Fitting a nanobody to the helices of an HPt domain

Leucines and acidic side chains make awkward neighbours for a binder. Leucine is best buried away from water, while aspartate and glutamate are costly to bury without a polar partner. A largely helical site on an HPt domain-containing protein from Saccharospirillum mixes the two, and it was the target for this 119-residue nanobody. All structures and binding effects described here were computed, and none was measured.

The target sequence: MTADQPDQHLDDAALTDLRDLLEDDFSDLIETFLGDARERYTELVALNQHPEPDAQTVRGTAHSFKGSCLNVGVTRLAQLCRRLEEMANADQLDSVDSLLADIGTELTEVERLLRSQYL

The starting nanobody: QVQLVESGGGLVQAGGSLRLSCAASGSIENFLALGWYRQAPGKQRELVAAIVNRGFTKYADSVKGRFTISRDNAKNTVYLQMNSLKPGDTAVYYCNLFQWRGGRRNEYWGQGTQVTVSS

Predicted structure:
Amino acid sequence: MTADQPDQHLDDAALTDLRDLLEDDFSDLIETFLGDARERYTELVALNQHPEPDAQTVRGTAHSFKGSCLNVGVTRLAQLCRRLEEMANADQLDSVDSLLADIGTELTEVERLLRSQYL
Amino acid sequence: QVQLVESGGGLVQAGGSLRLSCAASGSIENFLALGWYRQAPGKQRELVAAIVNRGFTKYADSVKGRFTISRDNAKNTVYLQMNSLKPGDTAVYYCNLFQWRGGRRNEYWGQGTQVTVSS
Repeated sequence: MTADQPDQHLDDAALTDLRDLLEDDFSDLIETFLGDARERYTELVALNQHPEPDAQTVRGTAHSFKGSCLNVGVTRLAQLCRRLEEMANADQLDSVDSLLADIGTELTEVERLLRSQYL
Repeated sequence: QVQLVESGGGLVQAGGSLRLSCAASGSIENFLALGWYRQAPGKQRELVAAIVNRGFTKYADSVKGRFTISRDNAKNTVYLQMNSLKPGDTAVYYCNLFQWRGGRRNEYWGQGTQVTVSS
């Protein structure tokens, strides 16, 4: 069938090419990605706890988070961020709690995998 | 397809400076890596400098401290500031843009600009 949703956490081809390009600097890329991802997740959780969440800011943060994931081959997390971006764009923030939990769970799994397989 | 045009090369005395520009025909914001490579006669093309992700820079050891890569997303342009030039920097310099799309590498090269450093 078609090109489907990423069912893998990581794109090994993308990560391997980045490692070959960056050599000794690859670990810094991955650590920067992980730090930025945690910061953005923390921001999303805080925004969602506000009594009147700012949909524009949630959408922007989700969009940026998605872009960072795609750039390093973190494809499942990117898909979750895309879904959050879509919900924020449709102003459907009342129903995002489970999606944010999924993003947090996936980020934790991504960190574990990157550290064990690439760091 | 993205077209890349390098400019700013020329003849310069050792110790001098040049600034190379790489103008892209489209947006450079979504590329994973933006870079400069060089090729001297009879040698293989080698990486000179790259911007990876949104701000990681990688430099060849031979140019560290002398060259600076930068980008201007509004102008779709990548720059290479070359200071303290040495005769060994003589080469054709090529711009390269590189991105991931679903685990596939899309890569674009310019035509090159000659840099000649006289002693």

Residues are numbered sequentially along each chain, without an antibody numbering scheme. A script chose the mutations, always in the binder, and each candidate was built on and compared with the template, the best design up to that point. The starting nanobody could not be placed reliably on the target.

The first candidate combined Val52Thr, Trp100Phe, Gly103Glu and Arg105Leu, and the result was a predicted loss. It altered CDR2 and CDR3, two of the binding loops, but neither version had a trustworthy position on the target, so contacts could not explain the difference. The starting sequence remained the template.

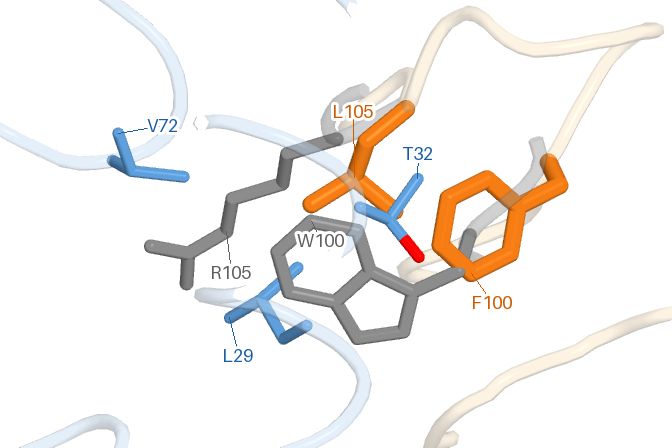
Trp100Phe and Arg105Leu near target Leu29, Thr32 and Val72, with the old binder laid onto the new pose, old side chains in gray, new ones in orange and target residues in blue. These views use one predicted model apiece and draw its polar contacts as dashes; some don't hold up in repeat predictions, and the text doesn't count them.

Leu32His in CDR1, paired with Gly103Val, left predicted binding about the same. The placement was still too uncertain to interpret, and neither mutation was kept.

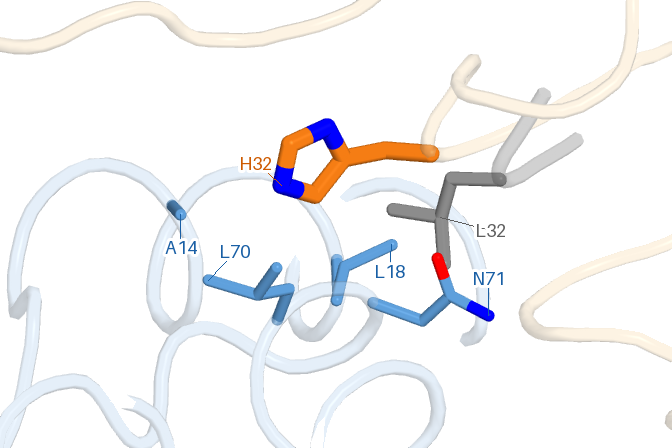
Leu32His with target Ala14, Leu18, Leu70 and Asn71.

Leu34Ala, Asn53Gly, Phe98Lys and Asn106Gln together were predicted to strengthen binding. The nanobody now settled into a defined position, although among the new residues only Gly53 reached the target, grazing its Asn71. Smaller side chains at 34 and 53 may have let the loops sit differently, but no single mutation could be credited. This became the template.

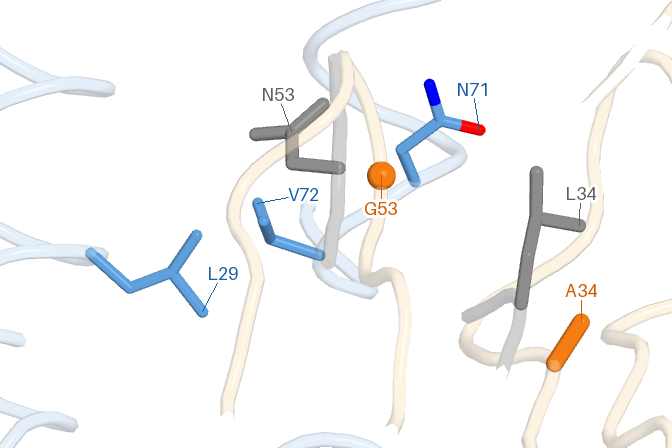
Asn53Gly and Leu34Ala with target Leu29, Asn71 and Val72.

Leu32Ala with Lys58Gly brought a predicted loss. Binder Leu32 had rested against target Ala14, Leu18, Asn71 and Val72. Binder Lys58 had formed salt bridges with target Glu23 and Asp25, while lying against Leu22 and hydrogen-bonding to its backbone. Shortening both side chains removed nonpolar bulk and a complementary charge at once, which may be why the defined placement vanished. The template stood.

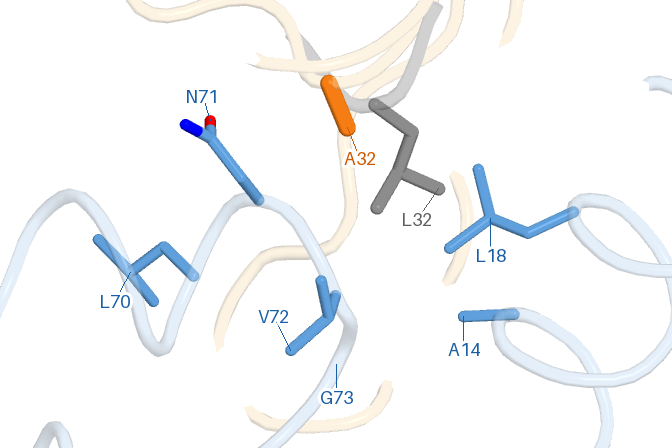
Leu32Ala with target Ala14, Leu18, Leu70, Asn71 and Val72.

Arg54Asn, alone in CDR2, produced a large predicted gain. The arginine had hydrogen-bonded to target Ser68, but it also sat close to target Arg40, positive charge beside positive charge. The neutral asparagine lay against target Leu29 instead, and the backbone of binder Gly53 gained a hydrogen bond to target Asn71. Relief of the repulsion probably outweighed the lost bond, as well as binder Lys58 leaving target Leu22. The mutation was carried forward.

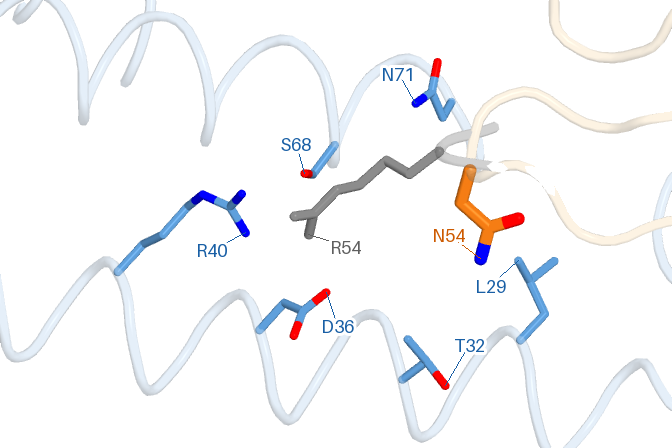
Arg54Asn with target Leu29, Arg40, Ser68 and Asn71.

Gly102Glu made no appreciable difference to predicted binding. The glycine in CDR3 had only brushed target Asp4, and the glutamate found no lasting partner, so the added charge presumably stayed in water. It was not adopted.

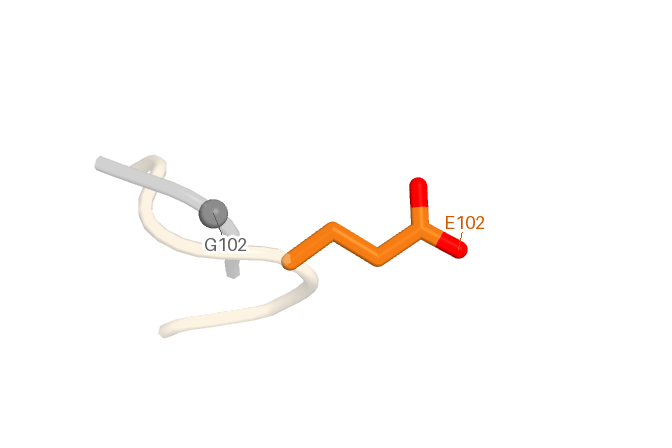
Gly102Glu, with no target residue close enough to be drawn.

Next came Trp100Phe and Gly103Leu, for a predicted gain. Phenylalanine gave up the tryptophan's hydrogen bond to target Asp11 but kept its packing against Asp11, Leu70 and Thr75, and added Ala14 and Gly73. Leucine reached target Pro6 and Gln79, where glycine had offered no side chain.

Polar contacts rearranged too. Binder Lys98 paired with target Asp17, binder Arg105 switched from Asp17 to Asp11, and the backbone bond to target Asn71 passed from binder Gly53 to Phe31. A closer fit of CDR3 is a plausible explanation, and both mutations entered the template.

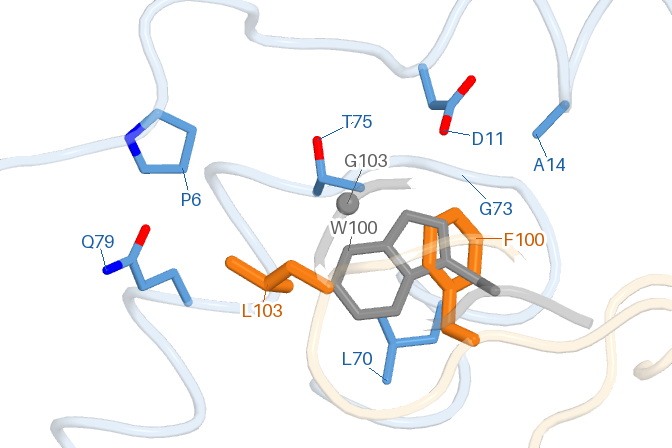
Trp100Phe and Gly103Leu with target Pro6, Asp11, Ala14, Leu70, Thr75 and Gln79.

Arg105His was predicted to weaken binding. The histidine lay against target Ala13 and Ala14 and hydrogen-bonded to the Ala14 backbone, but the salt bridge to Asp11 was gone. Histidine is shorter than arginine and mostly uncharged, and in this setting its new contacts apparently did not repay that loss. The template kept its arginine.

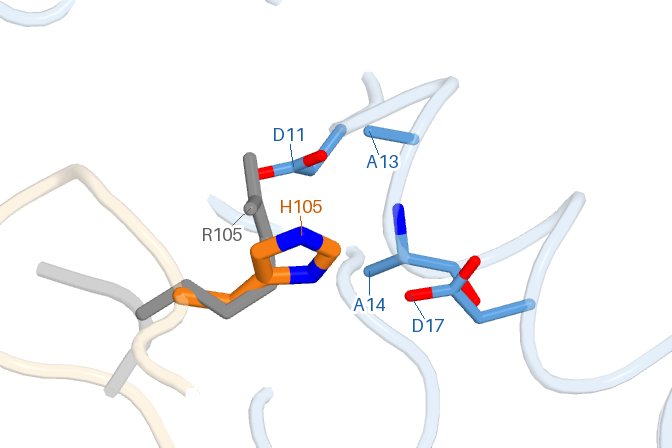
Arg105His with target Asp11, Ala13, Ala14 and Asp17.

With Phe100Asp, the predicted loss was large. The ring's packing disappeared, and a negative charge arrived beside target Asp11. Binder Phe31 also lost its bond to target Asn71, and binder Lys98 its salt bridge to Asp17. Lost surface and repulsion probably acted together, and the candidate was dropped.

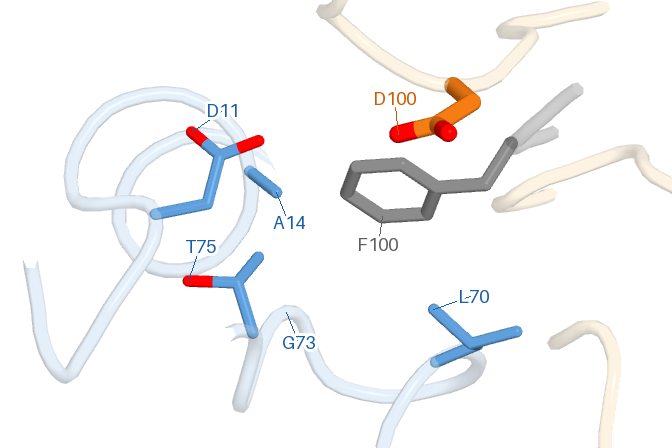
Phe100Asp with target Asp11, Ala14, Leu70, Gly73 and Thr75.

Asn30Lys, Leu32Gln, Gly53Glu and Leu103Ile were jointly predicted to weaken binding greatly. The nanobody shifted on the target. Its polar Gln32 no longer reached target Ala14 or Val72, its Glu53 lay against Asn71, and Lys30 and Ile103 made no stable contact. Thinner nonpolar packing may have contributed, though the shift made the causes hard to separate. None was retained.

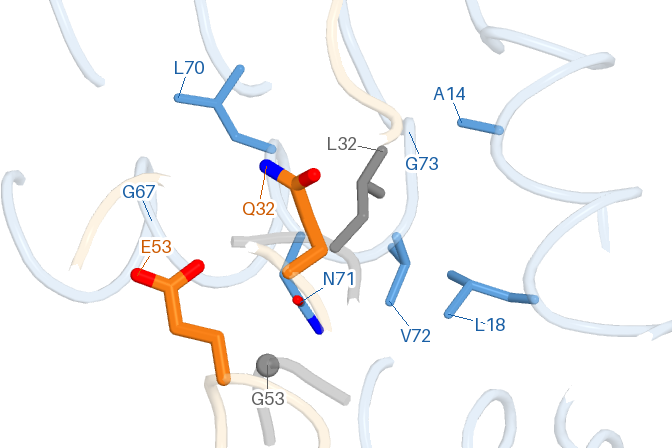
Leu32Gln and Gly53Glu with target Ala14, Leu18, Asn71 and Val72.

Another candidate carried Asn30Ser, Val52Ile, Gly53Leu and Asn54Gly, and gave a large predicted loss. Binder Val52 had fitted against target Leu18 and Leu22, and binder Asn54 against Leu29, but now no dependable placement emerged. Extra bulk at 52 and 53 may have crowded CDR2, although the mutations were not tested separately. The template was unchanged.

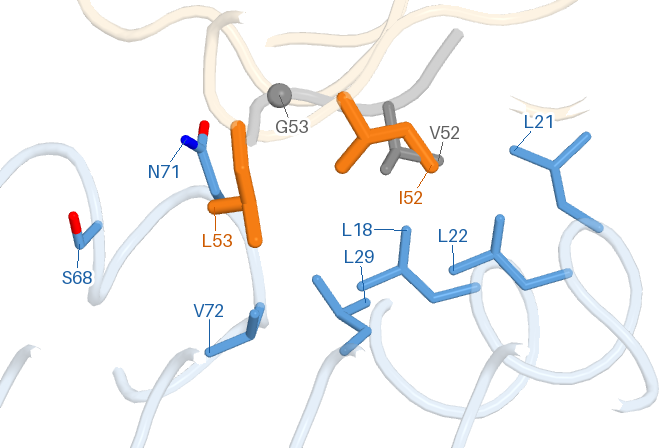
Val52Ile and Gly53Leu with target Leu18, Leu22, Leu29 and Asn71.

For Leu32Arg, Lys98Tyr, Phe100Trp and Gly102Thr, the outcome was a large predicted loss. The arginine hydrogen-bonded to the backbone of target Leu70 but lost leucine's packing on Asn71 and Val72. The tyrosine touched target Asp17 and Leu21 without replacing the salt bridge, and the tryptophan lay by Ala14 and Asp17, away from Leu70, Gly73 and Thr75. New hydrogen bonds seemed a poor exchange for the earlier fit, and the set was discarded.

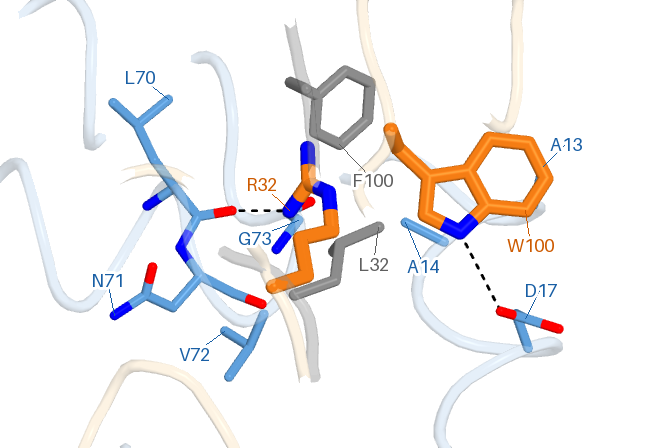
Phe100Trp and Leu32Arg with target Ala14, Asp17, Leu70 and Val72, the old binder laid onto the new pose.

Phe56Val and Phe100Gln were predicted to weaken binding sharply. Binder Phe56 had covered target Asp28 and Leu29, which valine failed to reach. Glutamine hydrogen-bonded to target Asp11 and still touched Thr75, but left Ala14, Leu70 and Gly73. Removing broad rings from two loops probably cost too much buried surface, so both phenylalanines stayed.

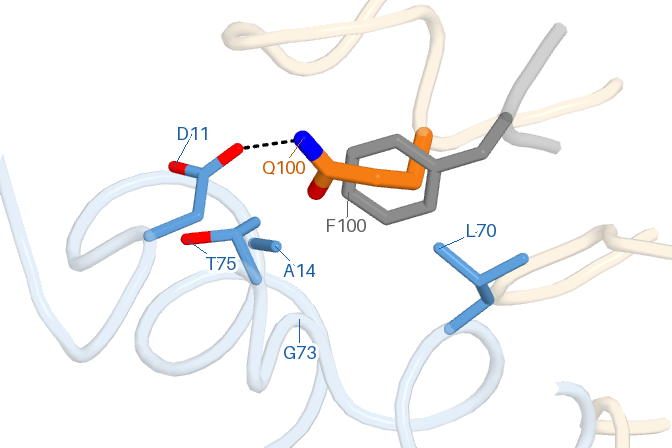
Phe100Gln with target Asp11, Ala14, Leu70, Gly73 and Thr75.

Ala50Ser with Phe100Tyr was essentially neutral for predicted binding. Serine met target Leu21 as alanine had. Tyrosine preserved most of the ring's packing, losing target Ala14 but adding a hydrogen bond to Asp11. This suggested that a hydroxyl was tolerable as long as the ring remained. The template did not change.

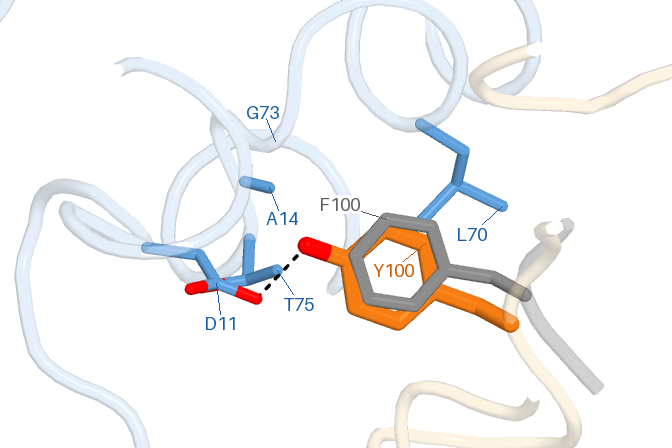
Phe100Tyr with target Asp11, Ala14, Leu70, Gly73 and Thr75.

Ala33Ile, Val52Thr, Asn54Ala and Arg105Leu yielded a predicted gain. In CDR1, where alanine had scarcely reached target Leu18 and Leu21, isoleucine packed against both and against Asp17. Threonine kept target Leu18 and Leu22 and added Leu29, which binder Ala54 now only skimmed. The backbone of binder Gly53 regained its bond to target Asn71.

Binder Leu105 stayed against target Ala14 without the salt bridge to Asp11, so that charge pair was dispensable in this combination. Fuller coverage of the target's leucines may have compensated, though no mutation was isolated. All four were carried into the template.

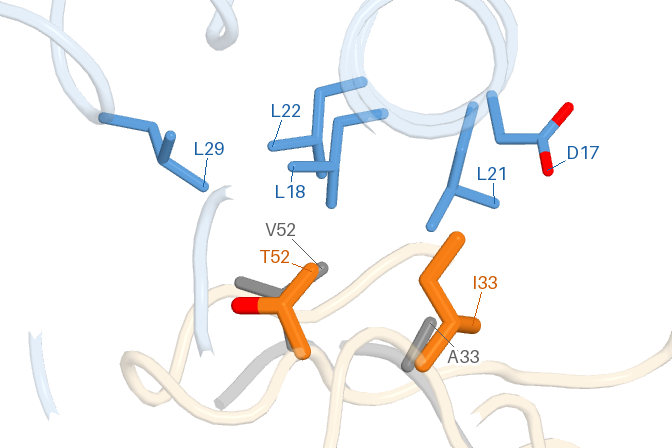
Val52Thr and Ala33Ile with target Asp17, Leu18, Leu21, Leu22 and Leu29.

Phe56Leu and Phe100Ser led to a predicted loss. Leucine held on to target Leu22 and Leu29 but lacked the ring's reach to Asp25 and Asp28. Serine offered only a hydrogen bond to target Asp11, which again seemed unable to replace aromatic packing. Neither was kept.

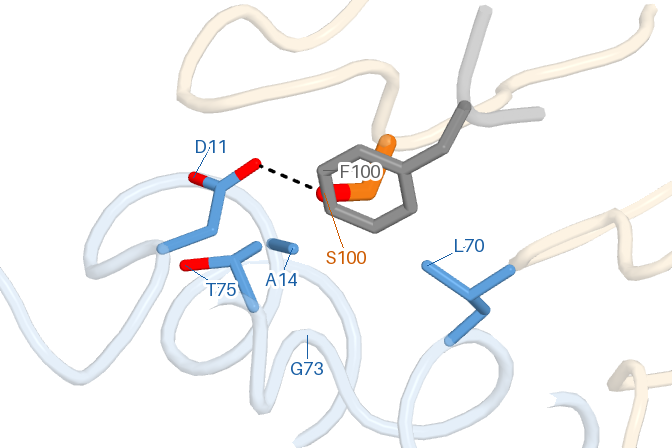
Phe100Ser with target Asp11, Ala14, Leu70, Gly73 and Thr75.

Thr52Val, Arg101Asp, Arg104Glu and Gln106Leu left predicted binding much as it was. Valine lost touch with target Leu29, and binder Gly53 lost its bond to Asn71. The three CDR3 positions had no persistent target contact before or after, which may explain why even two charge reversals were tolerated. The template stayed.

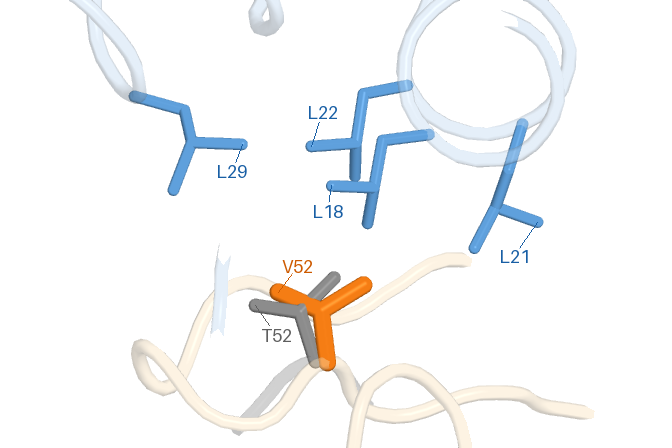
Thr52Val with target Leu18, Leu21, Leu22 and Leu29.

The best design was therefore the template carrying Ala33Ile, Leu34Ala, Val52Thr, Asn53Gly, Arg54Ala, Phe98Lys, Trp100Phe, Gly103Leu, Arg105Leu and Asn106Gln. It had a confidently modelled interface and a large predicted gain over the start.

Its sequence: QVQLVESGGGLVQAGGSLRLSCAASGSIENFLIAGWYRQAPGKQRELVAAITGAGFTKYADSVKGRFTISRDNAKNTVYLQMNSLKPGDTAVYYCNLKQFRGLRLQEYWGQGTQVTVSS

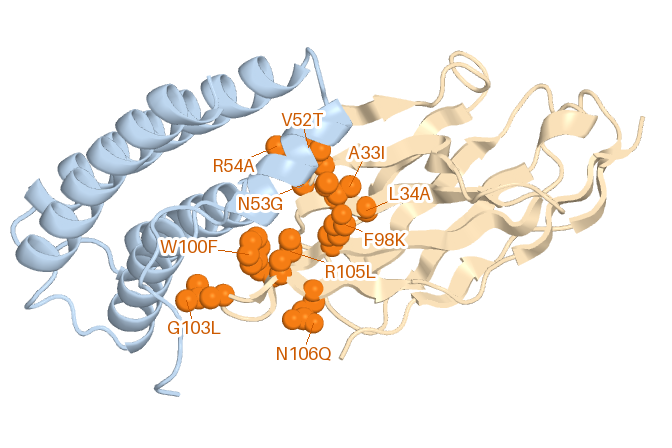
The whole final complex, with the target in pale blue, the binder in pale orange and side chains that differ from the start as orange spheres.

For this target, the predictions favor broad nonpolar packing supported by a few well-placed charges. Binder position 100 suits phenylalanine or tyrosine, lying across target Asp11, Leu70, Gly73 and Thr75. Binder Leu32, Ile33, a threonine or valine at 52, and Phe56 cover the surface formed by target Leu18, Leu21, Leu22, Leu29 and Val72, while binder Leu103 reaches Pro6. Glycine at binder 53 fits beside target Asn71, and lysines at 58 and 98 meet target Glu23 and Asp17. Many of these preferences come from grouped mutations and remain tentative.

The clearest things to avoid are like charges: arginine at binder 54 near target Arg40, and aspartate at binder 100 near target Asp11. On the settled interface, candidates that shrank Phe56, made Leu32 smaller or polar, enlarged Gly53, or traded the ring at 100 for a small polar side chain were also predicted to bind more weakly, even when they gained a hydrogen bond.